An aspartate in a target loop, just ahead of a short strand, faces a pair of arginines on the starting nanobody. The target is the proteolytic subunit of a bacterial ATP-dependent Clp protease.

Target: MQIVNYIASGFGIHDSLTVFGREHDAAVTITGYGPIMSMGVLILQAGDIRRMPSNSRMLLHPTSTRISGDIGRAEFHIEEARALYTMYTEIISERVRNAGKEMTPEDVSNLMQANAGVGTHLTSEQALEFGLIDEIV

Starting nanobody: EVQLVESGGGLVQAGGSLRLSCAASGSISRFAVMRWYRQAPGKQRELVASITDSGSTNYVDSVKGRFTISRDNAENTLYLQMNSLKPEDTAVYYCWDRYKNDPNLYYWGQGTQVTVSS

In silico complex, binder last:
């Protein structure tokens, strides 16, 4: 079952960068090139300086999960997917709140489900105002 | 814990200039991002300008070309030079600084009032 592993790898990358910065007392700069979506949005949040080119777009959208196997295996994977989704919305909402905007994990979920499930597009300027990046390059 | 104290606000005629200062009680070299926000009566607090530890700056469209954010590590002070002031710039201005290596370690100043009269 690899779908849960892809999401878990995104969190693993995020946490590894955070720990590295703390252990080395080093600023971590992360630049998102191209469309920033899904686990890419989360990984970017591990940066002390989160950068985005002016032409890029950030997309807050739902992640799909494909479940296969017997019902016991499927139930286990659904529970894992829900836990990771909760952690994702908690991190994003916290970054927005740190920038002085009101935002709950439910608000993040609503943005991700908006526009008939397409999600919410942010320009680089909107992402800056939202508190999800620090620099437009 | 770092304390941030803004100064330099006041009453000014439209077209005038003000320079805001935000003095930090500790070294500002430890901050990854430093920003100015403002809050007009009856509105939510909004971003005005930001500067990173590398010196890169960003501004909201309404202030581009009129405001300049800068910092001085030797003085541990963040600045906002505001030129060509307009009545719509009237607000309480706040500095906000976030430490490196901890996105949850940030500080707000107490604010300084800027009033632009027509």
């Amino acid at each position: 079952m690899q779908i849960v592993n892809y999401i878990a790898s995104g969190f693993g990358i995020h946490d590894s960068l955070t720990v590295f910065g703390r252990e080395h007392d080093a600023a971590v700069t992360i630049t998102g090139y191209g469309p920033i979506m899904s686990m890419g949005v989360l990984i970017l949040q591990a940066g002390d300086i989160r950068r985005m080119p002016s032409n890029s777009r950030m997309l807050l959208h739902p992640t799909s999960t494909r479940i296969s196997g017997d019902i016991g295996r499927a139930e286990f994977h659904i529970e894992e997917a829900r836990a990771l989704y909760t952690m994702y919305t908690e991190i994003i909402s916290e970054r927005v709140r740190n920038a002085g905007k009101e935002m709950t994990p439910e608000d993040v979920s609503n943005l991700m489900q908006a526009n008939a499930g397409v999600g919410t597009h942010l320009t680089s300027e909107q992402a800056l105002e939202f508190g999800l990046i620090d620099e437009i390059v | 814990e770092v304390q941030l104290v803004e100064s330099g606000g006041g009453l000014v005629q439209a077209g005038g200039s003000l320079r805001l200062s935000c003095a930090a009680s500790g070294s500002i070299s430890r901050f990854a991002v430093m920003r100015w926000y403002r809050q007009a009566p009856g509105k939510q607090r909004e971003l005005v300008a930001s500067i990173t530890d590398s010196g890169s700056t960003n501004y909201v469209d309404s202030v581009k070309g009129r405001f300049t954010i800068s910092r001085d590590n030797a003085e541990n002070t963040l600045y906002l030079q505001m030129n060509s002031l307009k009545p719509e710039d009237t607000a309480v201005y706040y500095c906000w600084d976030r430490y490196k290596n901890d996105p949850n370690l940030y500080y707000w100043g107490q604010g300084t009032q800027v009033t632009v009269s027509s």

That aspartate is target D134, and the arginines are binder R35 and R98. Numbering runs sequentially along each chain, without an antibody scheme, and every edit is to the binder. All structures and binding effects here are computed predictions, not measurements.

## Variant 1: Y106→T

Problem: Y106 in CDR3 rests against target N98, a helix residue. What does the smaller side chain of Y106→T do?

Solution: Computed binding goes up, and the edit enters the parent sequence. Threonine touches the same residue, so the contacts alone do not explain the gain.

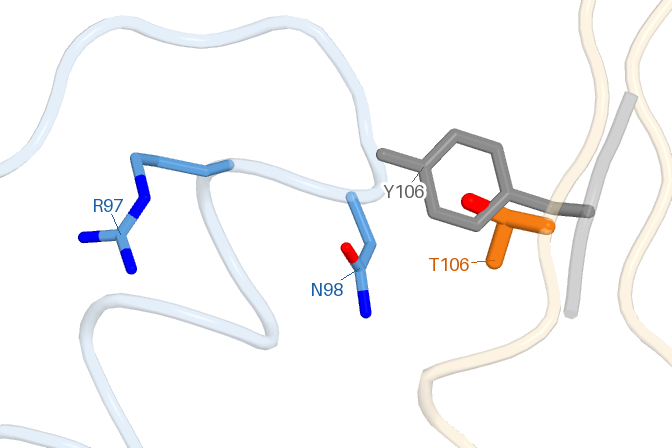
Y106→T beside target R97 and N98, with the old side chain gray, the new one orange and target residues blue. The close-ups each come from a single predicted structure, whose polar contacts are dashed; only those that persist from model to model count as bonds in the text.

## Variant 2: R35→S, P103→L, N104→Y

Problem: R35 in CDR1 forms a salt bridge with target D134 and a hydrogen bond to the I133 backbone. In CDR3, P103 and N104 together engage target E94, R95 and N98. How do R35→S, P103→L and N104→Y fare?

Solution: Predicted affinity is far lower, and the parent sequence stays. No reliable pose emerges. Lost polar bonds are a plausible cause, but no single edit can be blamed.

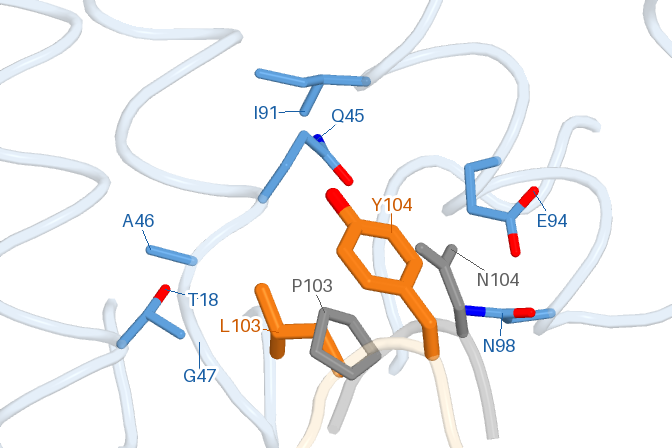
P103→L and N104→Y, with target residues including I91, E94 and N98.

## Variant 3: N58→Q, D102→G, T106→I

Problem: N58 in CDR2 touches target L128 and bonds to the I136 backbone. In CDR3, D102 grazes target D48 and T106 meets target N98. What follows from N58→Q, D102→G and T106→I?

Solution: Computed binding is about level, and none is kept. Q58 adds contact with target E135 and I136 while binder S56 loses its packing against E135, perhaps an even trade.

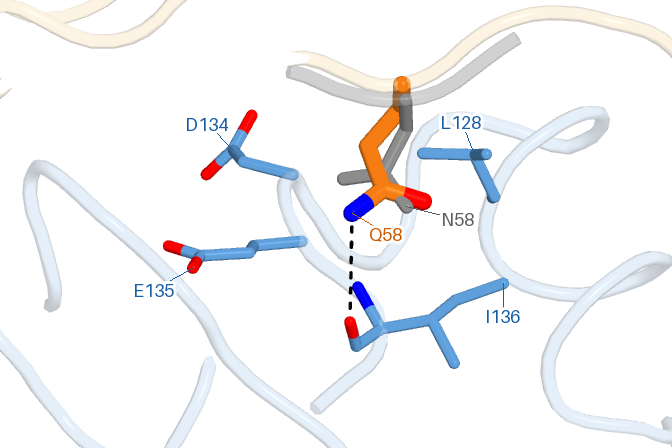
N58→Q near target L128, D134, E135 and I136.

## Variant 4: S50→W

Problem: S50 in CDR2 only just reaches target D134. What happens with the much larger side chain of S50→W?

Solution: The calculation strongly disfavors it, and it is dropped. Tryptophan contacts target L128 and D134 and bonds to the latter's backbone, but binder V33, R35 and L47 each lose a contact. The ring probably crowds its neighbors.

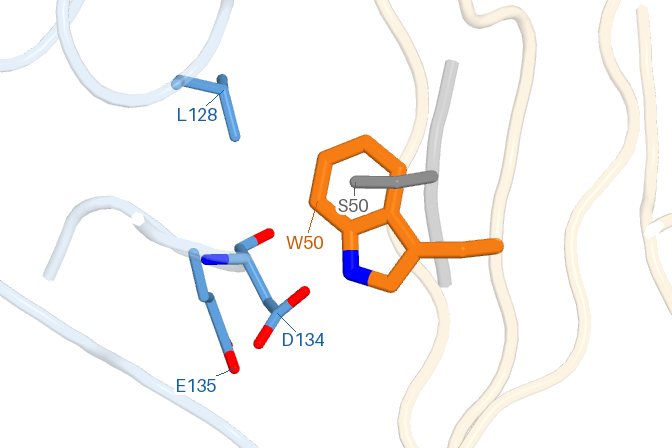
S50→W beside target L128, D134 and E135.

## Variant 5: S54→Y

Problem: S54, also in CDR2, has no lasting contact with the target. Does S54→Y matter?

Solution: The edit is expected to help and joins the parent sequence. Tyrosine lies against target strand residues I49 and E135 and hydrogen-bonds to the latter. It likely spans a gap that serine cannot, offering a ring to the isoleucine and a hydroxyl to the glutamate.

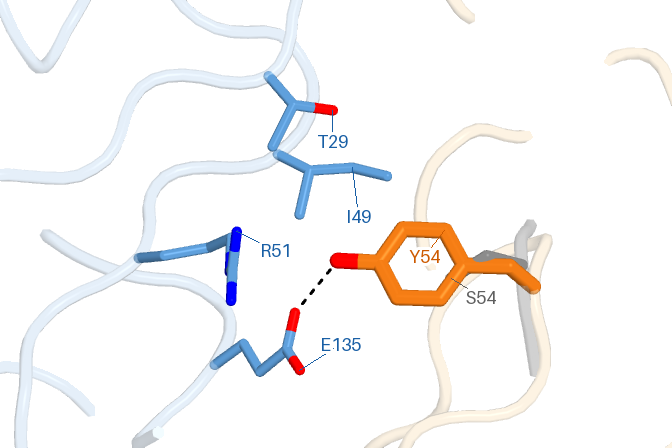
S54→Y with target T29, I49, R51 and E135.

## Variant 6: R35→D

Problem: Binder R35 pairs with target D134 but also lies near the positive target R50. What does reversing its charge with R35→D do?

Solution: Computed binding falls steeply, so arginine stays. The variant cannot be placed with confidence. Presumably, losing the salt bridge and repelling D134 outweigh any attraction to R50.

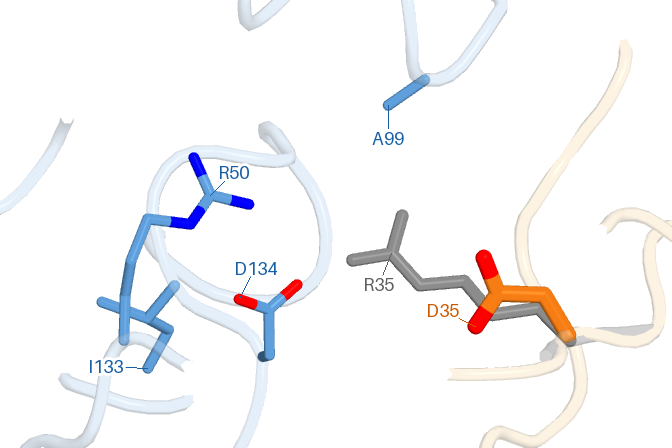
R35→D laid onto the parent's pose, with target R50, A99, I133 and D134.

## Variant 7: K100→R, N101→D, T106→Q

Problem: In CDR3, K100 touches target A27, and T106 touches target N98. Binder N101 hydrogen-bonds to target G21, R22, A26 and D48. How do K100→R, N101→D and T106→Q compare?

Solution: The variant is far inferior by the score and is discarded. R100 keeps its contact and Q106 adds a bond to N98, but D101 loses its side-chain bonds and sits near acidic target D25 and D48. Repulsion there is a likely cause, though the edit is not isolated.

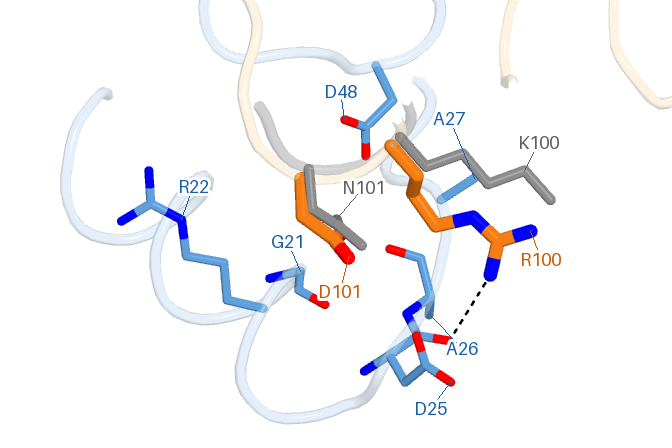
N101→D and K100→R among target G21, R22, D25, A26, A27 and D48.

## Variant 8: T106→I

Problem: Binder T106 leans on target N98. What if T106→I, alone this time, keeps the branching but removes the hydroxyl?

Solution: Predicted affinity is essentially unchanged, and the parent sequence stands. Isoleucine still meets N98, while binder Y37 loses its bond to the target A99 backbone. The threonine hydroxyl seems dispensable.

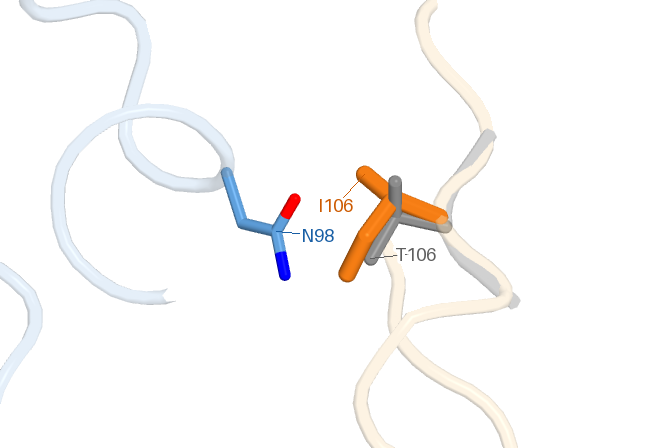
T106→I beside target N98.

## Variant 9: R35→W

Problem: Binder R35 is both long and charged where it meets target D134. What comes of R35→W, which is large but neutral?

Solution: It is expected to hurt badly and is set aside. No dependable pose is found. Bulk apparently cannot replace the positive charge.

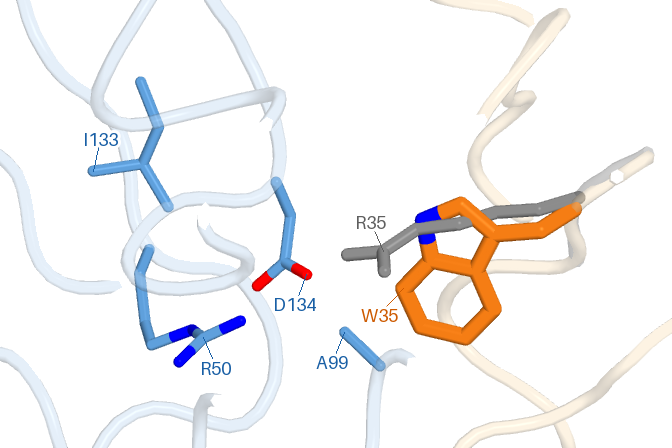
R35→W laid onto the parent's pose, near target R50, A99, I133 and D134.

## Variant 10: D53→F

Problem: D53 in CDR2 brushes the hydrophobic target I49. How does the nonpolar ring of D53→F fare?

Solution: Predicted affinity is much lower, and aspartate remains. The pose is uncertain, and the faint original contact does not explain the loss. D53 may support the shape of its own loop.

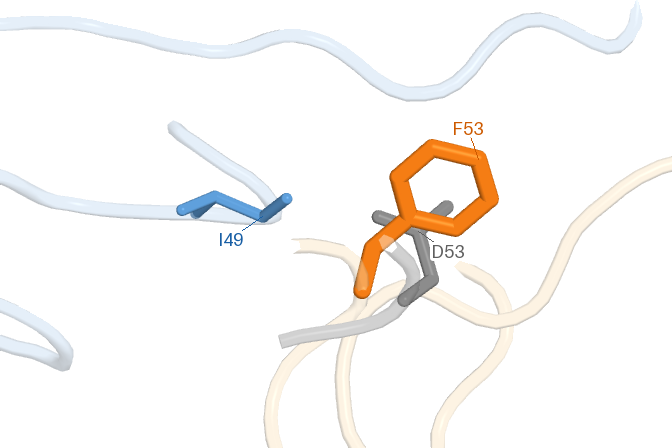
D53→F with target I49.

## Variant 11: T106→S

Problem: Binder T106 sits against target N98. What does removing a methyl group with T106→S do?

Solution: Computed binding goes down, so threonine stays. Serine hardly reaches N98, and binder E46 now lies near the like-charged target E129. Despite added packing by binder L47 and N58, serine is probably too small here.

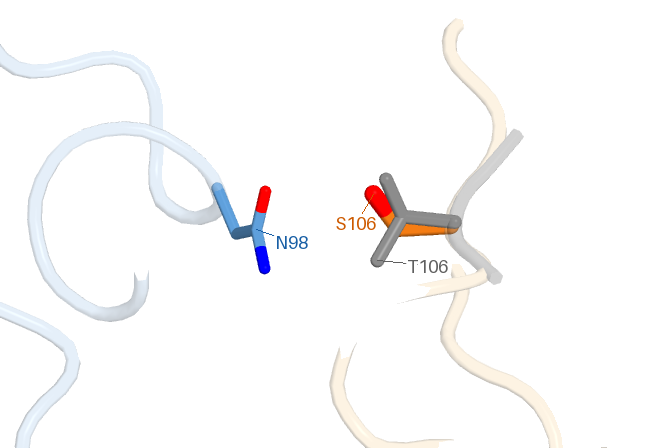
T106→S beside target N98.

## Variant 12: T52→I, R98→T, D102→L

Problem: T52 in CDR2 touches target I49 and E135. R98 in CDR3 links target D134 and the D48 backbone, while binder D102 skims D48. What do T52→I, R98→T and D102→L bring?

Solution: The set is disfavored by the calculation and left behind. I52 adds contact with D134, but T98 has no stable partner, and binder N101 and P103 lose backbone bonds. The missing arginine is the suspect, although the edits come together.

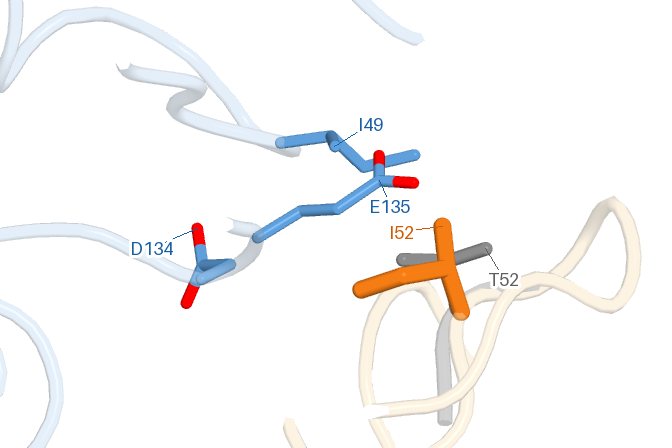
T52→I near target I49, D134 and E135.

## Variant 13: R98→G

Problem: Besides bonding to target D48 and D134, binder R98 sits near the like charge of target R50. What happens when R98→G removes the side chain?

Solution: Computed binding drops sharply, and arginine is retained. Glycine makes no lasting contact, the pose shifts, and binder N101 loses bonds to target G21, A26 and D48. R98 appears to position CDR3 as well as supply a salt bridge.

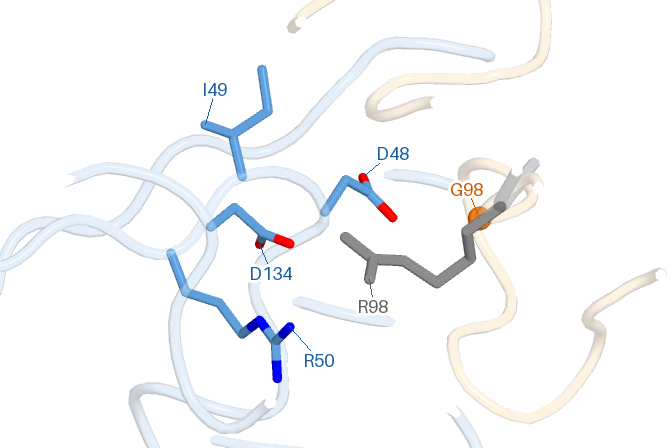
R98→G with target D48, I49, R50 and D134.

## Variant 14: D102→E

Problem: Binder D102 lies at the fringe of target D48. Does lengthening it with D102→E make a difference?

Solution: The two are about equal by the score, and the parent sequence holds. Glutamate only grazes target R22 and D48, and binder N101 loses a bond to D48. Position 102 seems peripheral.

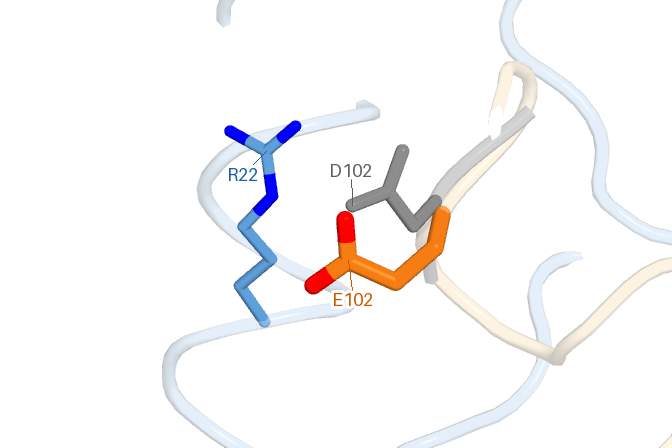
D102→E beside target R22.

## Variant 15: Y99→S

Problem: Y99 in CDR3 makes only glancing contact with target D48. What is the effect of Y99→S?

Solution: Predicted affinity is far lower, so tyrosine stays. No trustworthy pose results, and target contacts do not account for the loss. The ring may brace CDR3 from within.

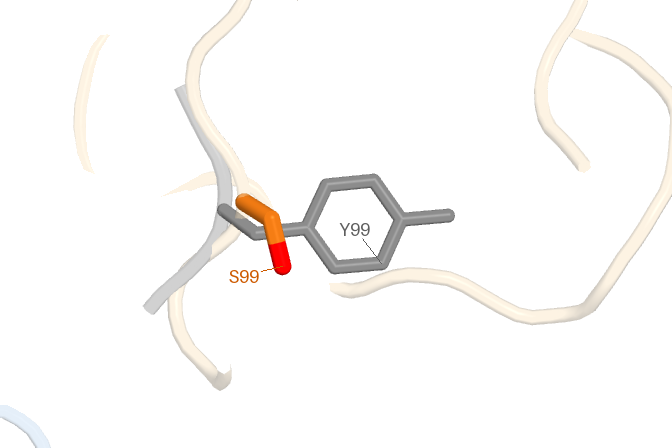
Y99→S laid onto the parent's pose, with no target residue close enough to draw.

## Variant 16: A32→L, S50→T, T106→I

Problem: A32 in CDR1 touches target D48, binder S50 skims target L128 and D134, and binder T106 meets target N98. How do A32→L, S50→T and T106→I fare?

Solution: The calculation favors the variant, and all three edits are carried forward. L32 spreads across target A27, D48 and I49, T50 settles against L128, and I106 keeps its contact, although binder Y37 and N101 each lose a hydrogen bond. Since T106→I alone is neutral, the gain probably comes from fuller packing at 32, 50 or both.

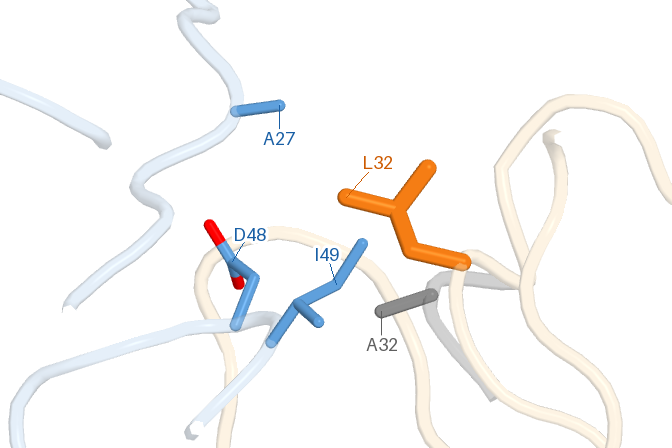
A32→L beside target A27, D48 and I49.

## What the predictions favor

The best design carries A32→L, S50→T, S54→Y and Y106→I. Its modelled interface is confident, and its predicted affinity is far higher than that of the start.

Final nanobody: EVQLVESGGGLVQAGGSLRLSCAASGSISRFLVMRWYRQAPGKQRELVATITDYGSTNYVDSVKGRFTISRDNAENTLYLQMNSLKPEDTAVYYCWDRYKNDPNLIYWGQGTQVTVSS

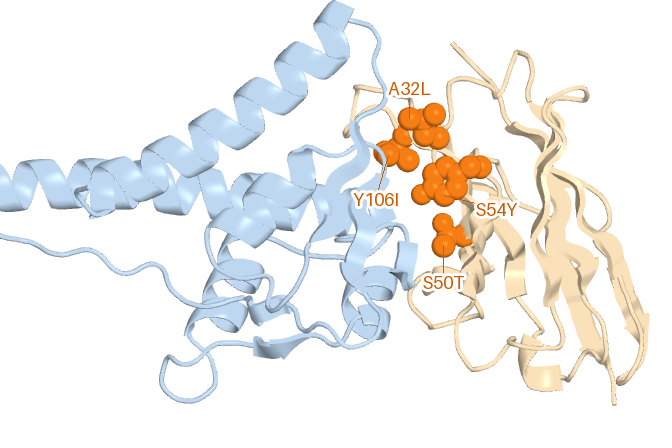
The final complex, with the target pale blue, the binder pale orange and side chains that differ from the start as orange spheres.

The predictions favor a polar core, with binder arginines at 35 and 98 paired to target D134 despite the nearby R50. A neutral amide at binder 101 appears to suit the backbone groups and acids around target D25 and D48.

Around that core, they favor added packing: tyrosine at binder 54 over target I49 and E135, and leucine at 32 with threonine at 50, which are only tested together. Against target N98, binder 106 does best with a compact branched side chain, threonine or isoleucine, rather than tyrosine or serine. Binder 58 and 102 seem tolerant of conservative edits.

The calculation disfavors replacing either arginine, putting tryptophan at 50 and, probably, placing an acid at 101. It also warns against D53→F and Y99→S, since a residue that scarcely meets the target may still hold a binding loop in shape.